User: What surface does this nanobody cover on its target, an AraC family transcriptional regulator from Bacteroidales?

Target: MDNGLTRDRTAEMIGTNRTYLSRVINEKTGMSFVNYLNSYRIEKALEILSDTDDDTPLKAIGPAVGFSSMSTFYKLFQEKVGMTPTKYRQKIIEISKNDNLTKSA

Starting nanobody: QVKLQESGGGLVQPGGSLRLSCASSVPLSSFNRMGWYRQAPGKQRELVAGIGRSGGTFYADSVKGRFTISRDDAKNTVFLQMNSLTTEDTAVYYCNAIQVEGDDLLSYWGQGTQVTVSS

In silico complex, binder last:
């Protein structure tokens, strides 16, 4: 994923000016562009961590969804999700075993 | 008590479309993510699509470009628009929601809705 994704680059990709893009995002979500982008990135990480068959190492997940810093990824994940990526993965695995949703059952 | 109720399943011809709904008894903002899973006979349950609180979406490769997940927070409902259906999409479709609460992770499931694609 391109770690340089920004408001200007996103606007260029969809052919509109950055002010309009920021306004649309704010109107639809109530968020600044940066907060929206980070929420989107964290939600993609959440999906990876929710797949018990995906064994991507935690150190690789942040970069895969667009974070260049592990400390930034962990901080934002905890802020937006309410637990660390490590704890979340552990809990999803525990829930999957109890719900008989694992493939090894 | 959190309840999820799916609707919109049924019988459809190959190439057809269906729209599934998942109504929540609580505001969707209560959940960190919601998603659709499906289980065909004799197979394991698999993730189909997910959507986060801020609208970030995820799709399994087998449904990309054909299925669209969306949410309507005012109606407490998540949708799955399924287009260009094939017999391989035949399954029971389940709605799931995940809520983080302190050090706990709570998972809620609906009862499922049958989708059958058959000529």
């Amino acid at each position: 994923m391109d770690n340089g994704l920004t408001r200007d680059r996103t606007a260029e990709m969809i052919g509109t000016n950055r002010t309009y893009l920021s306004r649309v995002i704010n109107e639809k979500t109530g968020m600044s562009f940066v907060n929206y982008l980070n929420s989107y990135r964290i939600e993609k990480a959440l999906e990876i961590l929710s797949d018990t068959d995906d064994d991507t190492p935690l150190k690789a997940i942040g970069p895969a969804v667009g974070f260049s810093s592990m400390s930034t990824f962990y901080k934002l994940f905890q802020e937006k999700v309410g637990m660390t990526p490590t704890k979340y993965r552990q809990k999803i695995i525990e829930i999957s075993k109890n719900d008989n949703l694992t493939k090894s059952a | 008590q959190v309840k999820l109720q799916e609707s919109g399943g049924g019988l459809v011809q190959p190439g057809g479309s269906l729209r599934l709904s998942c109504a929540s008894s609580v505001p969707l903002s209560s959940f960190n993510r919601m998603g659709w899973y499906r289980q065909a006979p004799g197979k394991q349950r698999e993730l189909v699509a997910g959507i986060g609180r801020s609208g970030g979406t995820f799709y399994a490769d087998s449904v990309k470009g054909r299925f669209t997940i969306s949410r309507d927070d005012a109606k407490n409902t998540v949708f799955l628009q399924m287009n260009s259906l094939t017999t391989e999409d035949t399954a029971v479709y389940y709605c799931n929601a995940i809520q983080v609460e302190g050090d706990d992770l709570l998972s809620y499931w609906g009862q499922g809705t049958q989708v059958t694609v058959s000529s």

Reply: It covers a mostly helical surface, including the target's acidic Glu43 and Glu47 and a stretch from Val81 to Ile95. All structures and binding changes here are predictions, not measurements. Numbering is sequential along each chain. Changed residues are always the binder's, and the residues they touch are the target's.

User: What do R33T and S107G do?

Reply: Arg33 in CDR1 lies against Leu46 and Ser50 and forms a salt bridge with Glu47; Ser107 in CDR3 touches Ile95. Predicted affinity is far lower, with no reliable pose. Losing the bridge may contribute.

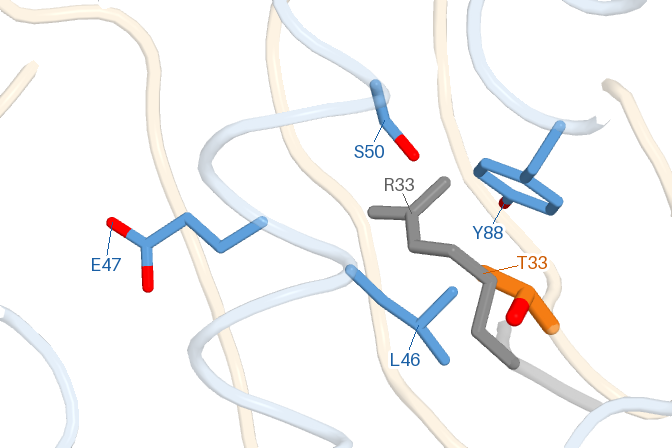
R33T beside target Leu46, Glu47 and Ser50, with the old side chain gray, the new orange and target residues blue. Each close-up shows one of several predicted models, with close polar atoms joined by dashes; some don't hold up in repeat predictions, and the text doesn't count them.

User: And I51F with I98V?

Reply: Ile51 in CDR2 grazes Glu47, while Ile98 in CDR3 rests on Tyr88. This is a predicted loss, and the pose is uncertain. Valine may cover the ring less well, or phenylalanine may crowd CDR2.

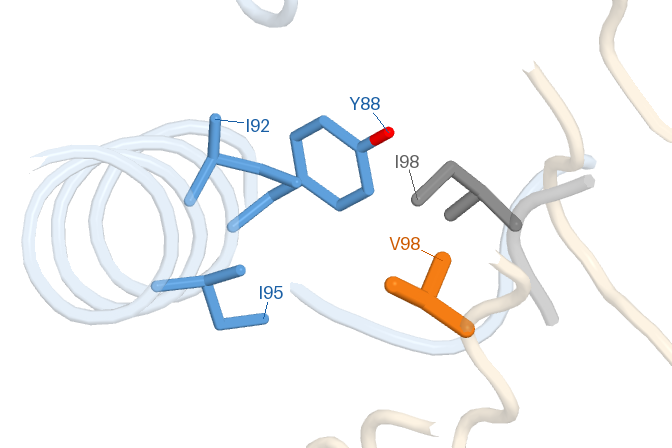
I98V near target Tyr88, Ile92 and Ile95.

User: How about R33E with S54L?

Reply: Arg33 pairs with Glu47, and Ser54 in CDR2 hydrogen-bonds to Glu43 through backbone and side chain. The predicted loss is large, with no dependable pose. Glutamate plausibly turns attraction to Glu47 into repulsion.

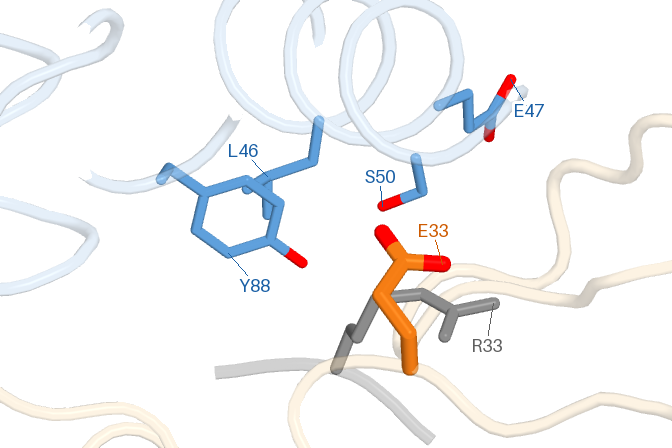
R33E near target Leu46, Glu47 and Ser50.

User: What about S54M and S107P?

Reply: These serines contact Glu43 and Ile95, respectively. The pair is predicted to be harmless, and the start remains the running best. Met54 keeps the backbone bond and reaches Tyr36 and Ser39, while Pro107 still meets Ile95, so neither hydroxyl seems essential.

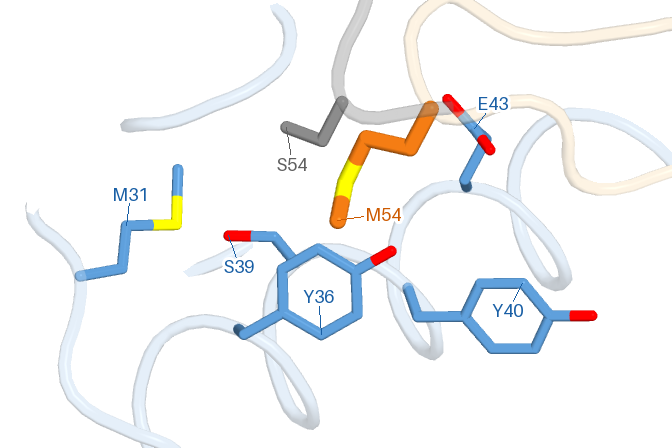
S54M near target Tyr36, Ser39 and Glu43.

User: And G102Y with L105Q?

Reply: In CDR3, Gly102 skims Gly82 and Met83; Leu105 nestles among Met83, Tyr88, Lys91, Ile92 and Ile95. The changes are expected to reduce affinity sharply. No convincing pose emerges, but polar glutamine probably suits this largely hydrophobic patch poorly.

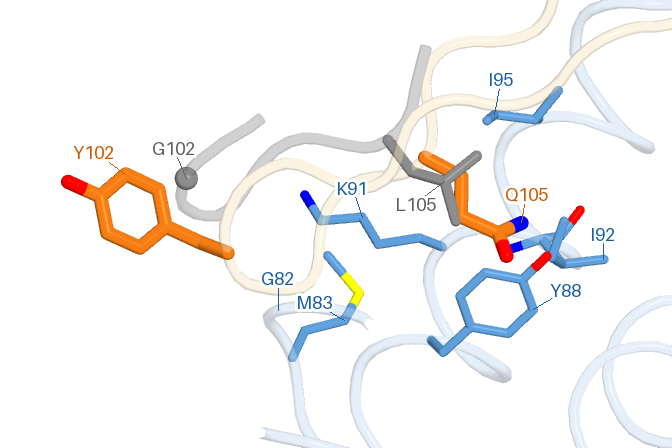
L105Q and G102Y laid onto the earlier pose, near target Gly82, Met83, Tyr88 and Ile92.

User: What happens with R33Y and V100W?

Reply: Arg33 bridges to Glu47, and Val100 in CDR3 sits against Val81, Gly82 and Met83. Predicted affinity is much lower, and placement is uncertain. Tyrosine removes the charge, and tryptophan may be too bulky.

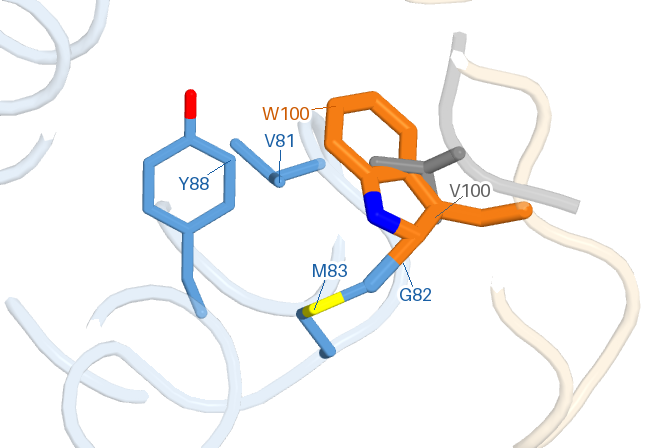
V100W near target Val81, Gly82 and Met83.

User: And S54A with L105P?

Reply: Ser54 bonds to Glu43, and Leu105 fills the patch around Tyr88. This is predicted to be very harmful, leaving no trustworthy pose. Proline may sacrifice leucine's packing and distort CDR3.

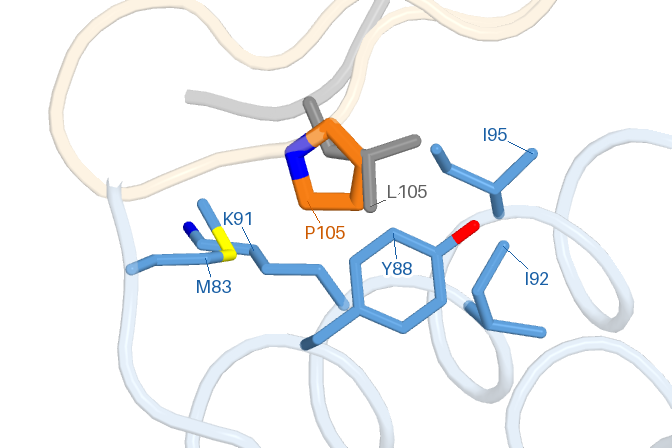
L105P laid onto the earlier pose, near target Tyr88, Ile92 and Ile95.

User: How do S54L and D103G fare?

Reply: Ser54 bonds to Glu43, while Asp103 in CDR3 forms a salt bridge with Lys87. A predicted gain makes this mutant the running best. Leu54 keeps the backbone bond and lies against Met31, Tyr36, Ser39 and Glu43. Gly103 bonds to Lys87 through its backbone, though binder Asn32 loses its hydrogen bond to Val81. Broader packing or a more flexible loop could be responsible.

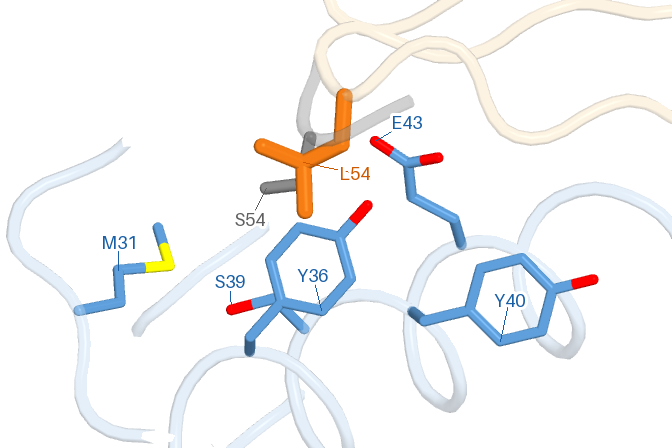
S54L near target Met31, Tyr36, Ser39 and Glu43.

User: From there, what about G52S and G103T?

Reply: Gly52 in CDR2 hardly reaches Glu43, and Gly103 bonds to Lys87. Predicted affinity is lower. Thr103 retains that bond and Ser52 hydrogen-bonds to Glu47, but the pose shifts and binder Arg33 loses its salt bridge, possibly a poor exchange.

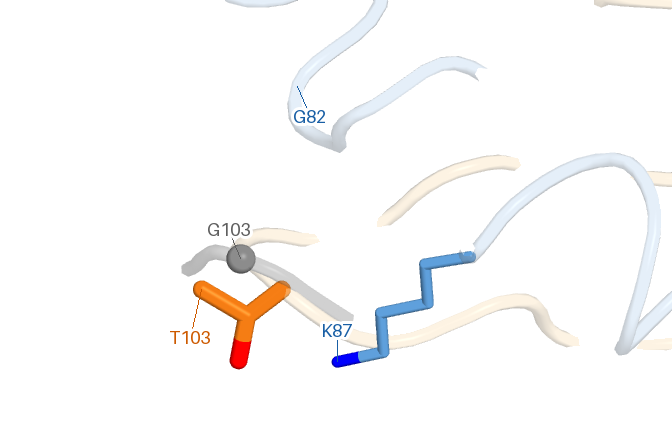
G103T near target Gly82 and Lys87.

User: And R33E with G103S?

Reply: In the running best, Arg33 still pairs with Glu47 and Gly103 bonds to Lys87. A large predicted loss follows, without a reliable pose. Repulsion from Glu47 is again a plausible cause.

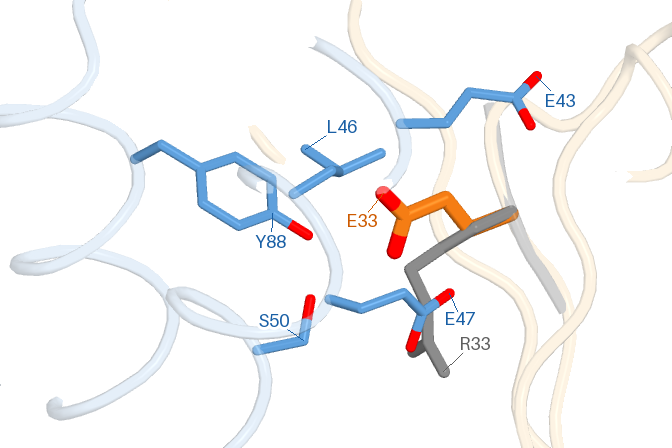
R33E laid onto the earlier pose, near target Glu43, Leu46 and Glu47.

User: What do F58K and L105W do?

Reply: Phe58 in CDR2 leans on Glu47, and Leu105 occupies the hydrophobic patch. The pair is expected to reduce affinity greatly. The pose is unresolved; tryptophan may overfill the patch, and lysine gives up aromatic packing.

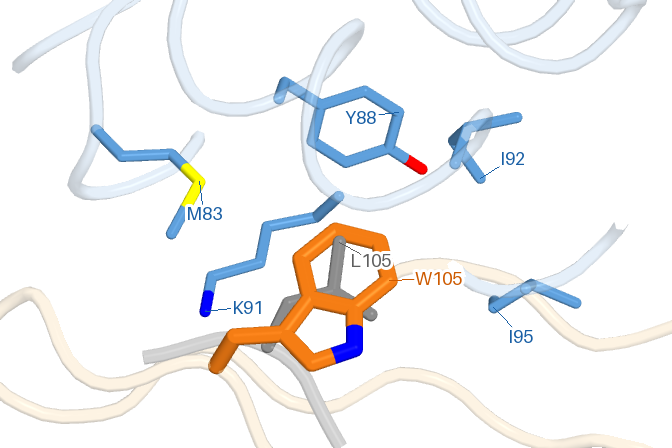
L105W near target Met83, Tyr88 and Ile92.

User: How about G52D with L54D?

Reply: Gly52 grazes Glu43, which Leu54 contacts along with Met31, Tyr36 and Ser39. Predicted affinity is far lower, with no credible pose. The added carboxylates probably repel the target's nearby glutamates.

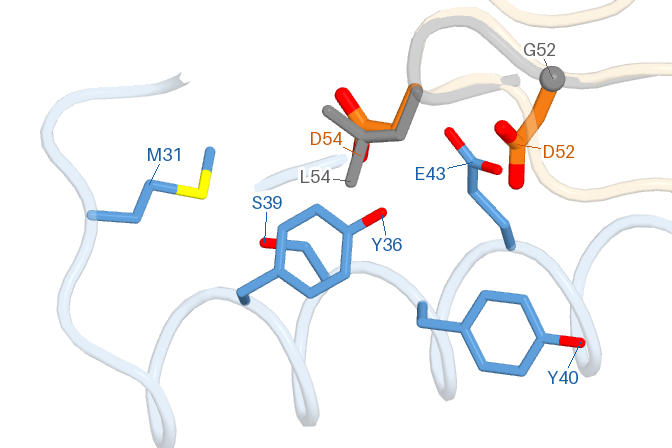
L54D and G52D laid onto the earlier pose, near target Tyr36, Ser39 and Glu43.

User: And G52V with D104E?

Reply: Gly52 makes little contact with Glu43, as does CDR3's Asp104 with Met83 and Lys91. The changes are expected to enhance affinity and join the running best. Val52 meets Leu46 and Glu47, and Glu104 forms a salt bridge with Lys87. The pose shifts: binder Arg53 pairs with Glu43 and Phe58 reaches Ser50 and Asp51, while Arg33 leaves Leu46 and Glu47. The new packing and charge pairs may outweigh that lost bridge.

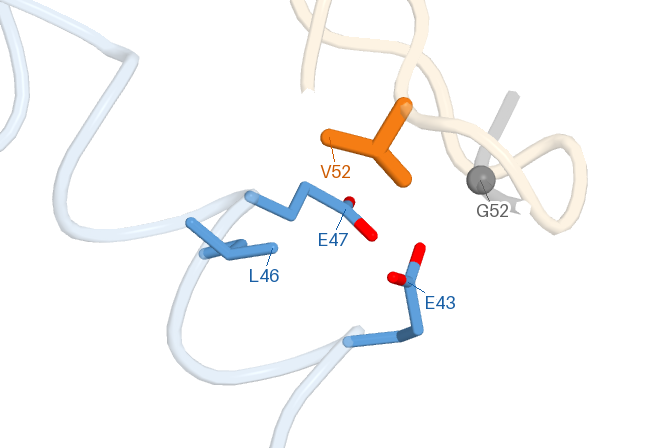
G52V near target Glu43, Leu46 and Glu47.

User: What about F58Y and G103T?

Reply: Phe58 now covers Glu47, Ser50 and Asp51, and Gly103 bonds to Lys87. The result is a predicted loss. Both replacements keep those contacts, which leaves it unexplained.

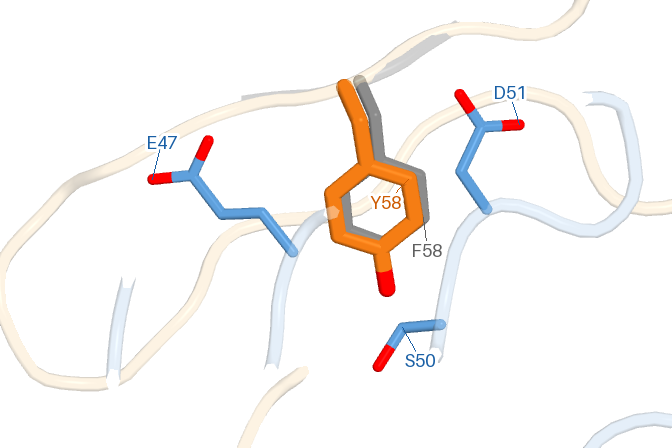
F58Y near target Glu47, Ser50 and Asp51.

User: And R33P with S107A?

Reply: Arg33 now rests only on Ser50, and Ser107 just brushes Ile95. The pair is predicted to be helpful, giving a new running best. Pro33 makes only glancing contacts, while Ala107 settles against Ile95. Binder Asn32 gains a hydrogen bond to Glu43 and contact with Leu46, and framework Tyr37 bonds to Ser96, although Arg53's bridge and some CDR3 packing disappear. Arg33 was probably dispensable once it no longer paired with Glu47.

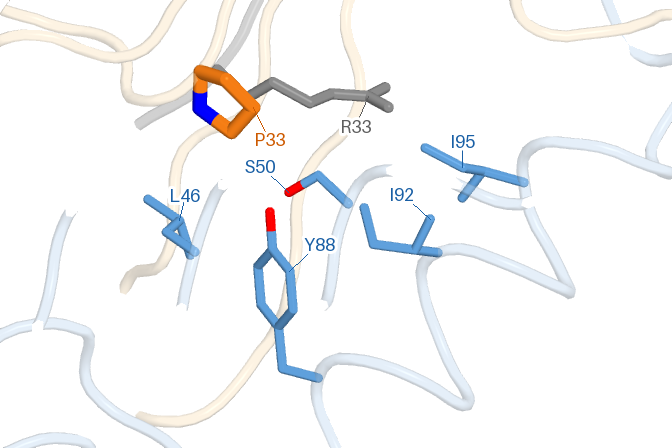
R33P near target Leu46, Ser50 and Tyr88.

User: How do V52T and F58K fare?

Reply: Val52 touches Glu43, Leu46 and Glu47, beside Phe58 on Glu47, Ser50 and Asp51. The predicted loss is large. Thr52 hydrogen-bonds to Glu47 and Lys58 forms salt bridges with Asp51 and Asp53, but both pack less broadly. The polar contacts apparently fail to compensate.

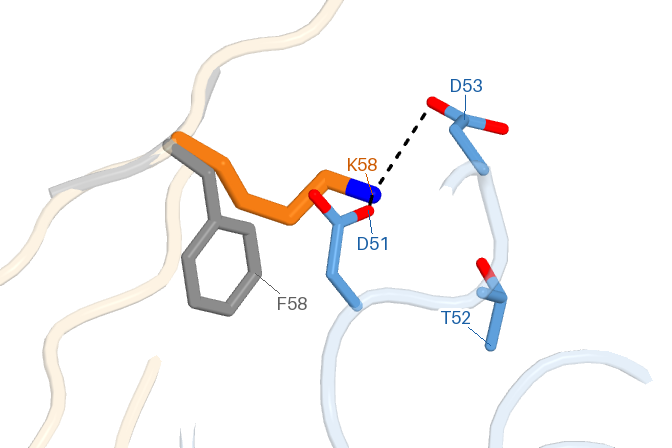
F58K near target Asp51, Thr52 and Asp53, with the old binder laid onto the new pose.

User: And F58L with A107I?

Reply: Phe58 spans Glu47, Ser50 and Asp51, and Ala107 touches Ile95. Predicted affinity is lower. Ile107 keeps its contact, but Leu58 misses Glu47, binder Tyr37 loses Ser96 and binder Ile98 leaves Ile92. Leucine may cover too little, or isoleucine may displace its neighbours.

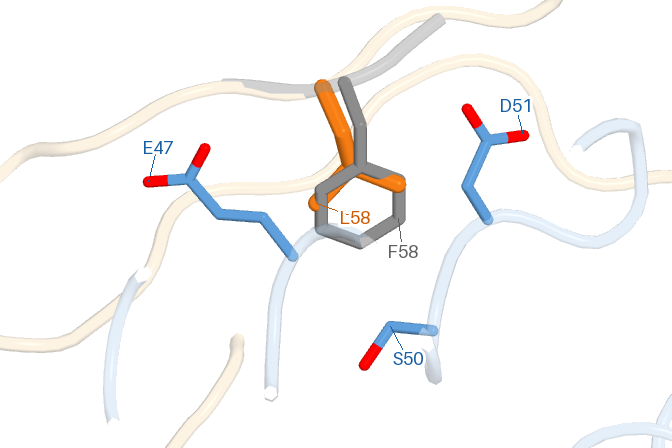
F58L near target Glu47, Ser50 and Asp51.

User: Which design is best overall?

Reply: The mutant carrying R33P, G52V, S54L, D103G, D104E and S107A has far higher predicted affinity than the start, and a confidently modelled interface.

Final nanobody: QVKLQESGGGLVQPGGSLRLSCASSVPLSSFNPMGWYRQAPGKQRELVAGIVRLGGTFYADSVKGRFTISRDDAKNTVFLQMNSLTTEDTAVYYCNAIQVEGGELLAYWGQGTQVTVSS

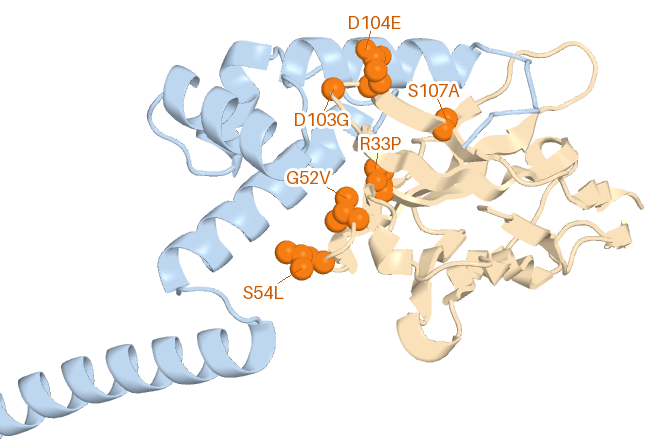
The final complex, with the target pale blue, the binder pale orange and side chains that differ from the start as orange spheres.

User: What does this target want from a binder?

Reply: The predictions favor nonpolar packing even on the acidic helix: binder Val52, Leu54 and Phe58, with backbone bonds from positions 53 and 54 to Glu43. Across the target's Val81 to Ile95 stretch, they favor aliphatic Ile98, Val100 and Leu105 and a small Ala107, with Gly103 and acidic Glu104 engaging Lys87.

They disfavor acids facing the target's glutamates, tryptophan at binder positions 100 or 105, glutamine or proline at 105, replacing Phe58, and removing Arg33 while it holds a salt bridge. Because the changes come in pairs, each single-position preference remains an inference.